User: What is the target, and where does the binder sit?

Model: It is a bacterial MqsA family antitoxin from a type II toxin-antitoxin system. A 71-residue helical minibinder lies across a site made of strands, loops and a helix. All structures and binding effects here are computed, and none has been tested experimentally.

User: Here are the sequences.

Target: MQSNIQCGICSSDNVRTVREQFMAKYANVPIMLDSAEMYRCGDCGESFLSPEQARNVSKAVKAAARDQLGLLPPERIVEIRRNLSLSQEKMESLLGLGPKVVTRWENGRVLQSKAADDILRIMERLPEAVSVLKDIRESTRPRA

Starting binder: DFDNLAEFQKFFTYLKWIVKKEAKGVKSKKEREEIFENAKKELLQFAEEFDFDNSDKVKKYIKRLKKIILN

Here is the predicted structure of the unmutated complex.
């Protein structure tokens, strides 16, 4: 533990760990987290986040944004993919996505688009959609 | 993008504390340059982790780190 954390703005030792509301904007959605752990300087009033605190806040903001937008949470995306016996790479290929896109959805770093979300829900309810996507990929494969 | 900006700014304030502490009393230009390169690496890793891809803003934050550490 680093003793005597100091404010990055005014160098004050008067810094406390607090749990306060956190206001953010993500994907054009205003987000208010009711409670987020952060550091607060008692002298200048500035708040700041350690790397771990920032990761926790970002994860919560994205989860709230998903909820407000009606998008599948990451664990549901994992469940859908695994129930179809697809690797992340294979799902990326079927959906015409770049590398690691599904990985980023599933670890909560990036929100899927509404269109991608709809396709995921279709694949869940109609597993034969995988075969249809395979046929579409093959019939629309670019020629070298 | 401007998504995650609030988180990034508050992390940068934390990073400023770290670099000020590491640079305190350090007179060697070589050692200060090493502190800067390490802080720059941390900033870039954080920007990538959060998909914060506004390169103009990231460049401005790197310049701010340089001024803090190297004057």
């Amino acid at each position: 533990m680093q003793s005597n954390i100091q404010c990055g703005i005014c160098s004050s030792d008067n810094v406390r760990t607090v749990r306060e509301q956190f206001m953010a904007k993500y994907a054009n959605v205003p987000i208010m987290l009711d409670s987020a752990e952060m550091y607060r300087c008692g002298d200048c009033g500035e708040s700041f986040l350690s790397p771990e605190q920032a990761r926790n806040v970002s994860k919560a903001v994205k989860a709230a944004a998903r909820d407000q937008l009606g998008l599948l949470p990451p664990e549901r995306i994992v469940e859908i993919r695994r129930n179809l016996s697809l690797s992340q790479e294979k799902m990326e290929s079927l959906l015409g996505l770049g590398p690691k896109v599904v990985t980023r959805w599933e670890n909560g770093r990036v929100l899927q688009s509404k269109a991608a979300d709809d396709i995921l829900r279709i694949m869940e309810r109609l597993p034969e959609a995988v075969s249809v996507l395979k046929d579409i990929r093959e019939s629309t494969r670019p020629r070298a | 993008d401007f998504d995650n900006l609030a988180e990034f700014q508050k992390f940068f304030t934390y990073l400023k504390w770290i670099v000020k502490k590491e640079a305190k009393g350090v007179k060697s230009k070589k050692e200060r340059e090493e502190i800067f390169e390490n802080a720059k690496k941390e900033l870039l890793q954080f920007a990538e982790e959060f998909d914060f891809d506004n390169s103009d803003k990231v460049k401005k934050y790197i310049k701010r780190l340089k001024k803090i550490i190297l004057n």

What does W17G+D51E do?

Model: Predicted affinity rises, making this the running best. In the binder's first helix, Trp17 packs against target Gln2, Ile5 and Gln6, whereas glycine only grazes that loop. In a binder loop, the longer Glu51 forms salt bridges to target Arg104 and Arg109 that aspartate lacks. Binder Lys10 also gains one to target Glu46. Either substitution could be responsible, and both carry forward.

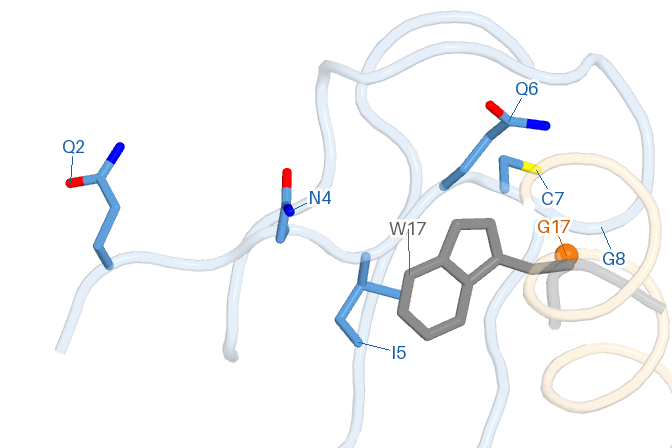
W17G beside target Ile5 and Gln6, with the old side chain gray, the new orange and target residues blue. Each close-up shows one of several predicted models, with close polar atoms joined by dashes; a bond that most other predictions lack is treated as absent in the text.

User: What about Y14H+F50P?

Model: It is predicted to bind far worse, with no reliable placement on the target. Tyr14, in the first helix, normally nestles among target Ile5, Tyr39 and Phe48 through Pro51. Histidine may cover this patch poorly, and proline may distort the second helix.

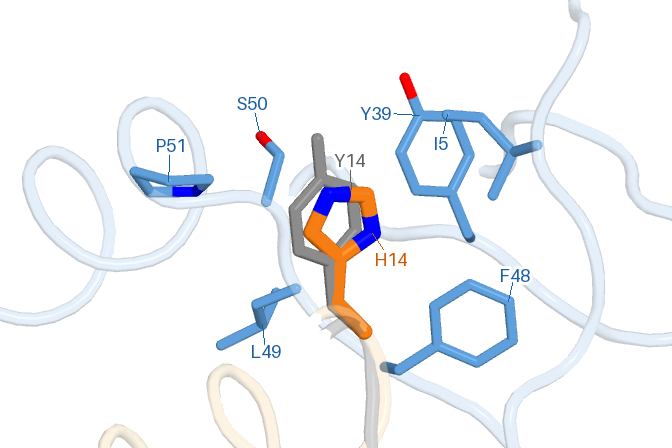
Y14H overlaid on the earlier pose, near target Tyr39 and Phe48.

User: And T13K+Y14T?

Model: Predicted affinity falls sharply. Binder Lys13 pairs with target Glu46, while binder Lys10 loses that salt bridge. Thr14 hydrogen-bonds to the target's Leu49 backbone but gives up much of tyrosine's packing, plausibly a poor trade.

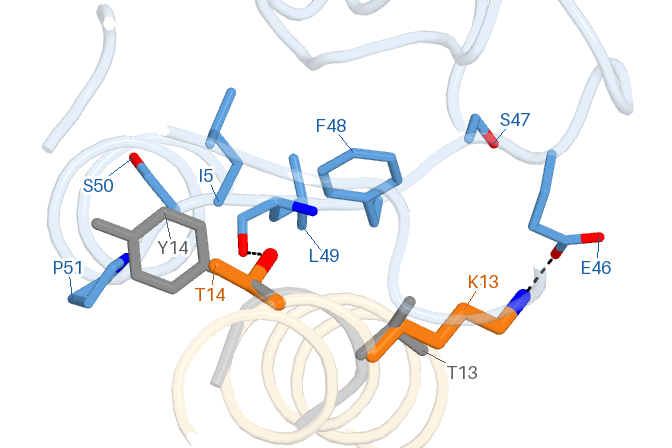
T13K and Y14T near target Glu46, Phe48 and Leu49.

User: How does G17F+K20V fare?

Model: It is expected to hurt greatly. Phe17 adds packing along target Ile5 through Gly8, but Val20, also in the first helix, cannot replace lysine's hydrogen bond to the target's Gly8 backbone. Binder Lys10 loses its salt bridge too.

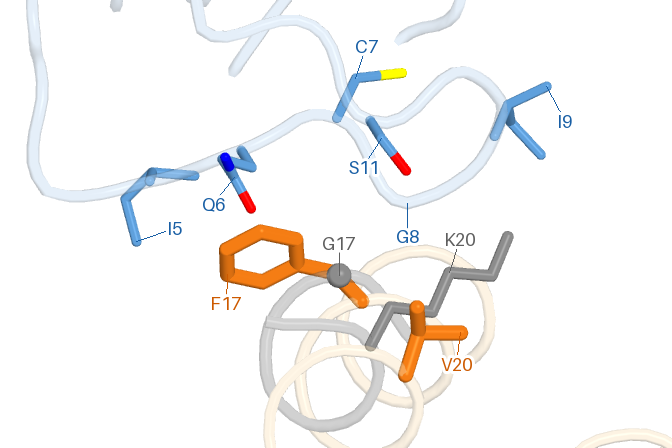
G17F and K20V beside target Ile5 through Ile9.

User: What happens with D3E+F11N?

Model: Predicted affinity falls steeply, and the binder's position becomes uncertain. Asp3, in the binder's opening loop, normally contacts target Tyr26 and hydrogen-bonds to the Ala27 backbone, while binder Phe11 covers target Pro51. Glutamate may overreach, or polar asparagine may suit proline's nonpolar ring poorly.

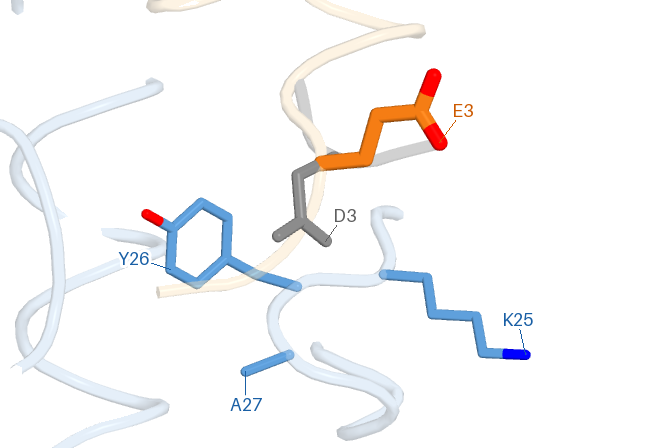
D3E overlaid on the earlier pose, near target Tyr26 and Ala27.

User: What about E7L+G17L?

Model: This variant is predicted to bind much worse. In the first helix, Leu7 keeps glutamate's contacts with target Phe22 and Val57 and adds Leu49 and Ala54, while Leu17 meets target Ile5 and Gln6. Yet binder Asp3 and Asn4 leave target Tyr26, suggesting a shifted fit.

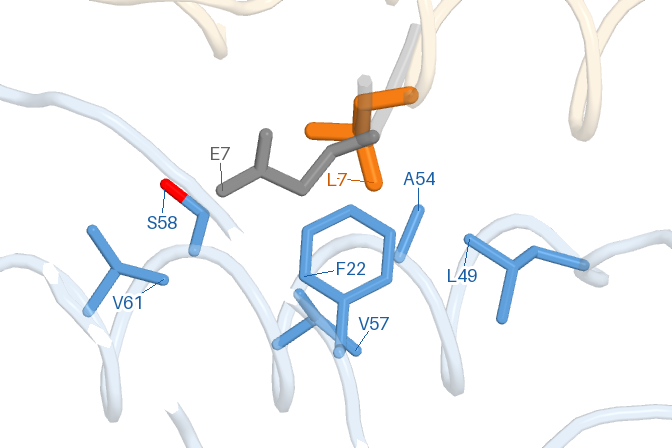
E7L near target Phe22, Leu49, Ala54 and Val57.

User: And K20M+F46P?

Model: The pair is predicted to be very harmful. Met20 loses the hydrogen bond to target Gly8. Pro46 leaves target Ala54 and may bend the second helix, where binder Glu49 loses its salt bridge to target Arg55. New contacts from binder Phe52 and Asp53 apparently cannot compensate.

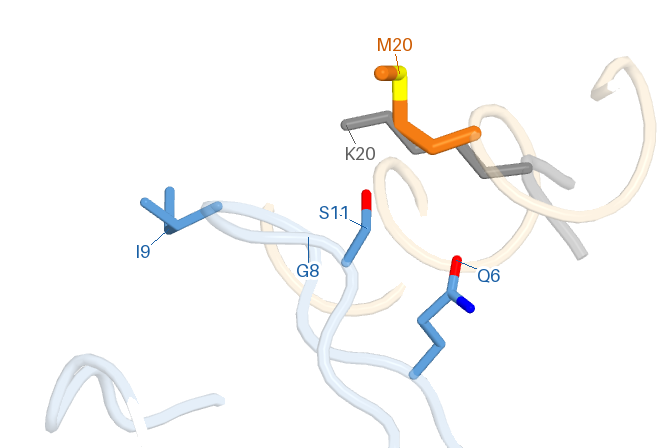
K20M near target Gln6 and Gly8.

User: What does T13W+F50T do?

Model: Predicted affinity falls. Trp13 touches target Ile9 and Glu46 but loses threonine's contacts with Gly8 and Phe48. Thr50 gives up phenylalanine's packing on target Ala54 and Arg55, though its backbone bonds to Lys62. Either loss could matter.

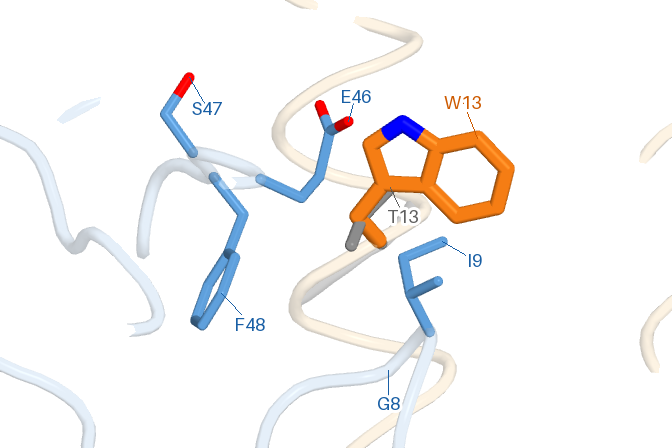
T13W near target Ile9, Glu46 and Phe48.

User: How about F11M+F46W?

Model: It is predicted to be harmless, without a clear gain, so the running best stands. The positions trade partners: binder residue 11 moves from target Pro51 to Ala54, and residue 46 does the reverse. Nonpolar coverage of both may be what matters.

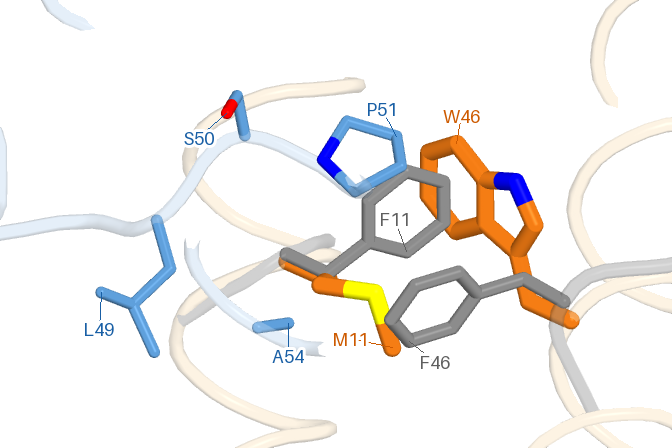
F11M and F46W beside target Pro51 and Ala54.

User: And T13I+I69V?

Model: Predicted affinity is essentially unchanged, and neither is kept. Ile13, branched like threonine, retains target Gly8, Ile9 and Phe48 and adds Glu46. Position 69, in the binder's third helix, stays away from the interface.

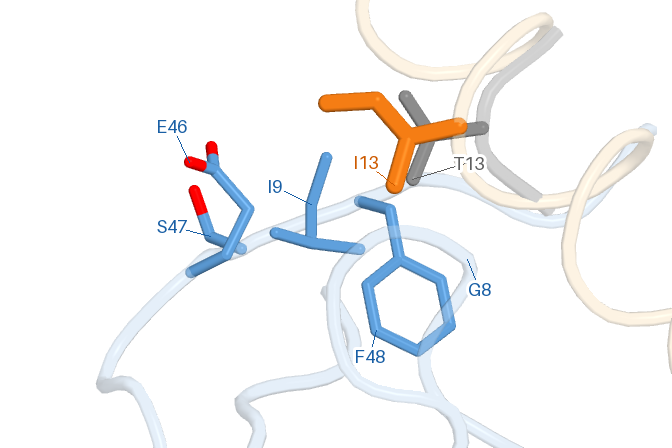
T13I near target Gly8, Ile9 and Phe48.

User: What happens with K10R+G17I?

Model: It is predicted to bind far worse, and no dependable binding arrangement emerges. Binder Lys10 normally pairs with target Glu46, hydrogen-bonds to Ser47 and the Leu49 backbone, and lies against Phe48. Arginine's broader tip may not fit, or Ile17 may crowd the target's loop.

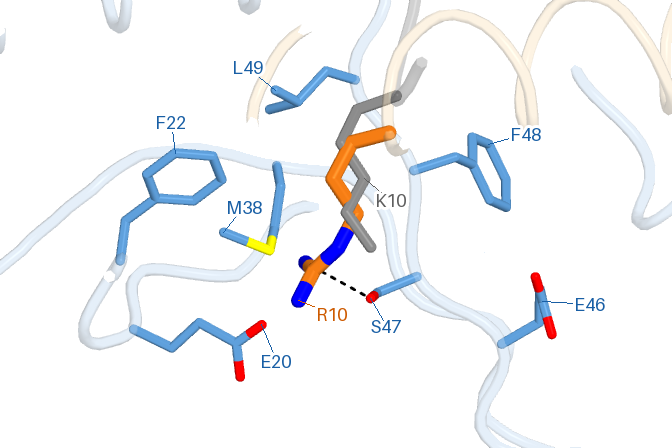
K10R near target Glu46 through Leu49.

User: What about D3L+Y14I?

Model: These are expected to hurt badly, leaving the binder's placement unresolved. Leu3 cannot offer a side-chain hydrogen bond to target Ala27, and Ile14 lacks tyrosine's broad ring. Their separate costs are unknown.

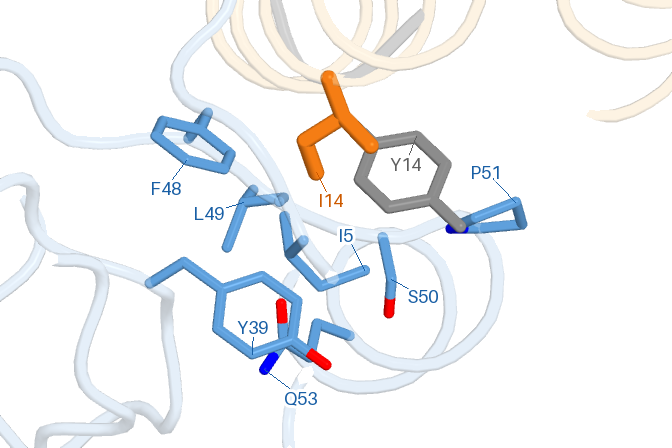
Y14I overlaid on the earlier pose, near target Tyr39 and Phe48.

User: And E48R+E49D?

Model: Predicted affinity holds about level, so the running best stays. Both second-helix residues keep their backbone hydrogen bonds to target Arg109, which need no particular side chain. The shorter Asp49 loses the salt bridge to target Arg55, suggesting it is dispensable here.

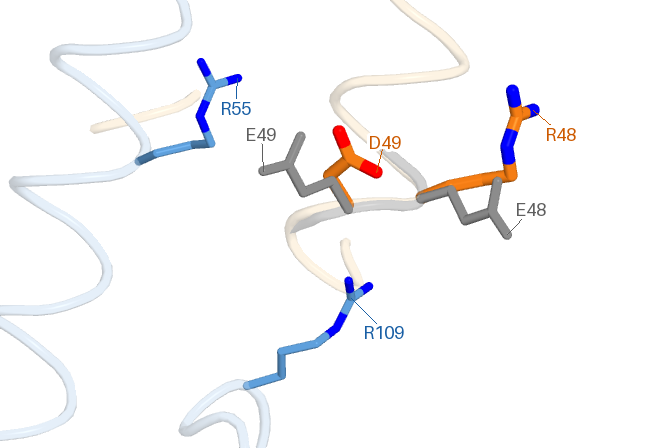
E48R and E49D near target Arg55 and Arg109.

User: How does G17Q+E49D fare?

Model: Predicted affinity falls a long way. Gln17, like glycine, only brushes the target's loop, while Asp49 switches from target Arg55 to Ser58 and Lys62. E49D is tolerated alongside E48R, so suspicion falls on Gln17, though its contacts do not explain the drop.

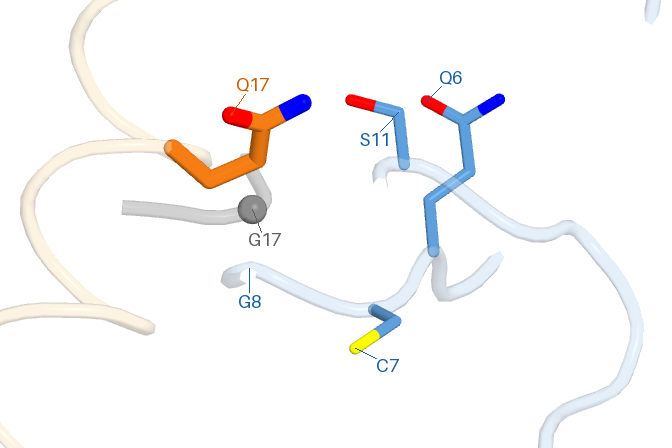
G17Q beside target Gln6, Cys7 and Gly8.

User: What does G17Y+K21Q do?

Model: It is predicted to bind much worse. Tyr17 rests on target Ile5 and Gln6, and neighboring Gln21 trades lysine's hydrogen bond to the target's Asn4 backbone for one to Gln6. Binder Lys10 loses its salt bridge, perhaps because the helix shifts.

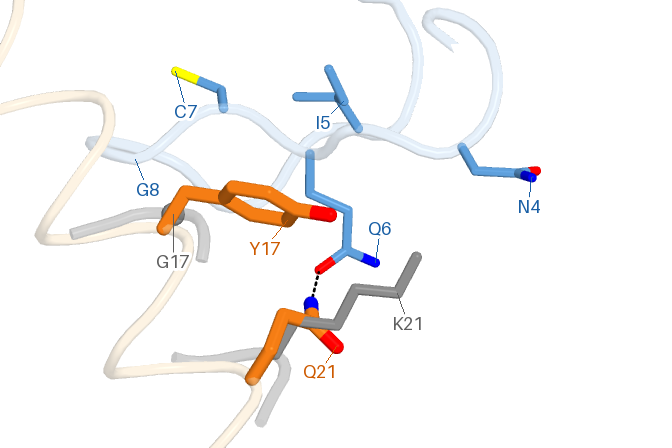
G17Y and K21Q near target Asn4 through Gly8.

User: And G17T+F50E?

Model: This is predicted to be strongly harmful. Thr17 packs against the target's loop and Phe48, while Glu50 replaces aromatic packing with a hydrogen bond to target Ser58. Binder Lys10 loses its salt bridge and Lys21 its hydrogen bond, hinting that even threonine disturbs the fit.

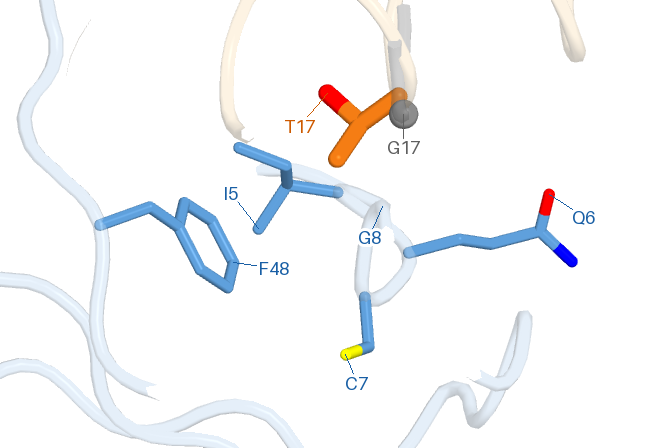
G17T near target Gln6 through Gly8 and Phe48.

User: What about F50L+E51Q?

Model: Predicted affinity barely moves, and the running best remains. Leu50 only skims the target helix that phenylalanine packs against, and neutral Gln51 loses both arginine salt bridges. Binder Asn4 gains a hydrogen bond to target Lys62 and binder Phe46 reaches target Arg55, possibly offsetting those losses.

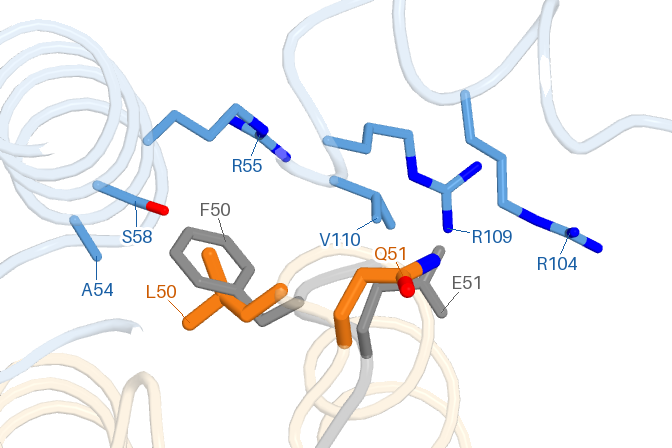
F50L and E51Q near target Ser58, Arg104 and Arg109.

User: And F11Y+F50L?

Model: This variant is predicted to bind better and becomes the running best. Tyr11 keeps a ring on target Pro51, and Leu50 again makes only light contact. The new contacts from binder Asn4 and Phe46 recur, now with Glu51's salt bridges intact. That combination may explain the gain, but neither substitution is isolated.

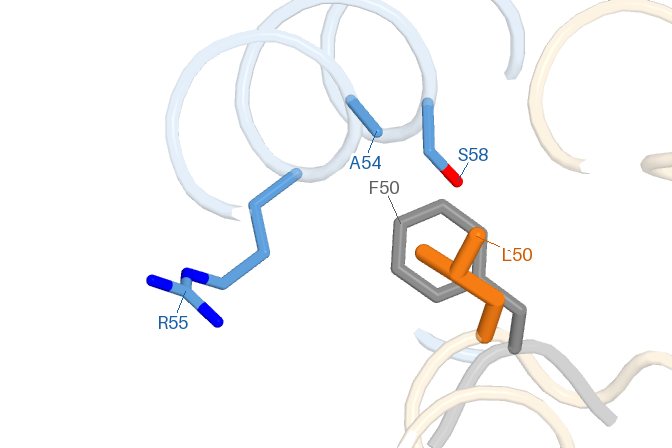
F50L near target Ala54, Arg55 and Ser58.

User: Which design is best overall?

Model: The one carrying F11Y+W17G+F50L+D51E, which is predicted to bind better than the start.

Its sequence: DFDNLAEFQKYFTYLKGIVKKEAKGVKSKKEREEIFENAKKELLQFAEELEFDNSDKVKKYIKRLKKIILN

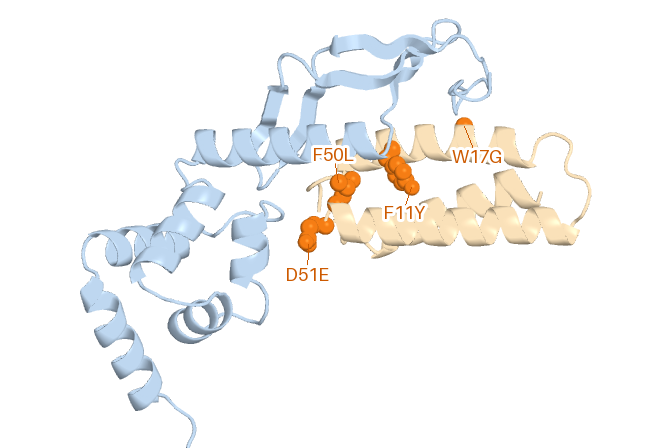
The final complex, with the target pale blue, the binder pale orange and changed side chains as orange spheres.

User: What does this target want from a binder?

Model: The predictions favor a first helix with Lys10 against target Glu46 through Leu49, Tyr14 on the patch around target Phe48, and a modest branched residue at 13. They favor glycine at 17: every variant replacing it fares far worse, even when contacts are added, though each carries another substitution.

Around that core, they favor large, mostly nonpolar side chains at binder positions 11 and 46 over target Pro51 and Ala54, leucine at 50, and glutamate at 51 facing target Arg104 and Arg109. Binder Asp3, Lys20 and Lys21 supply hydrogen bonds to the target's backbone that appear worth keeping.

They disfavor smaller residues at 14, proline in the second helix, and added packing that costs existing contacts. Because all substitutions come in pairs, each single-position preference remains an inference.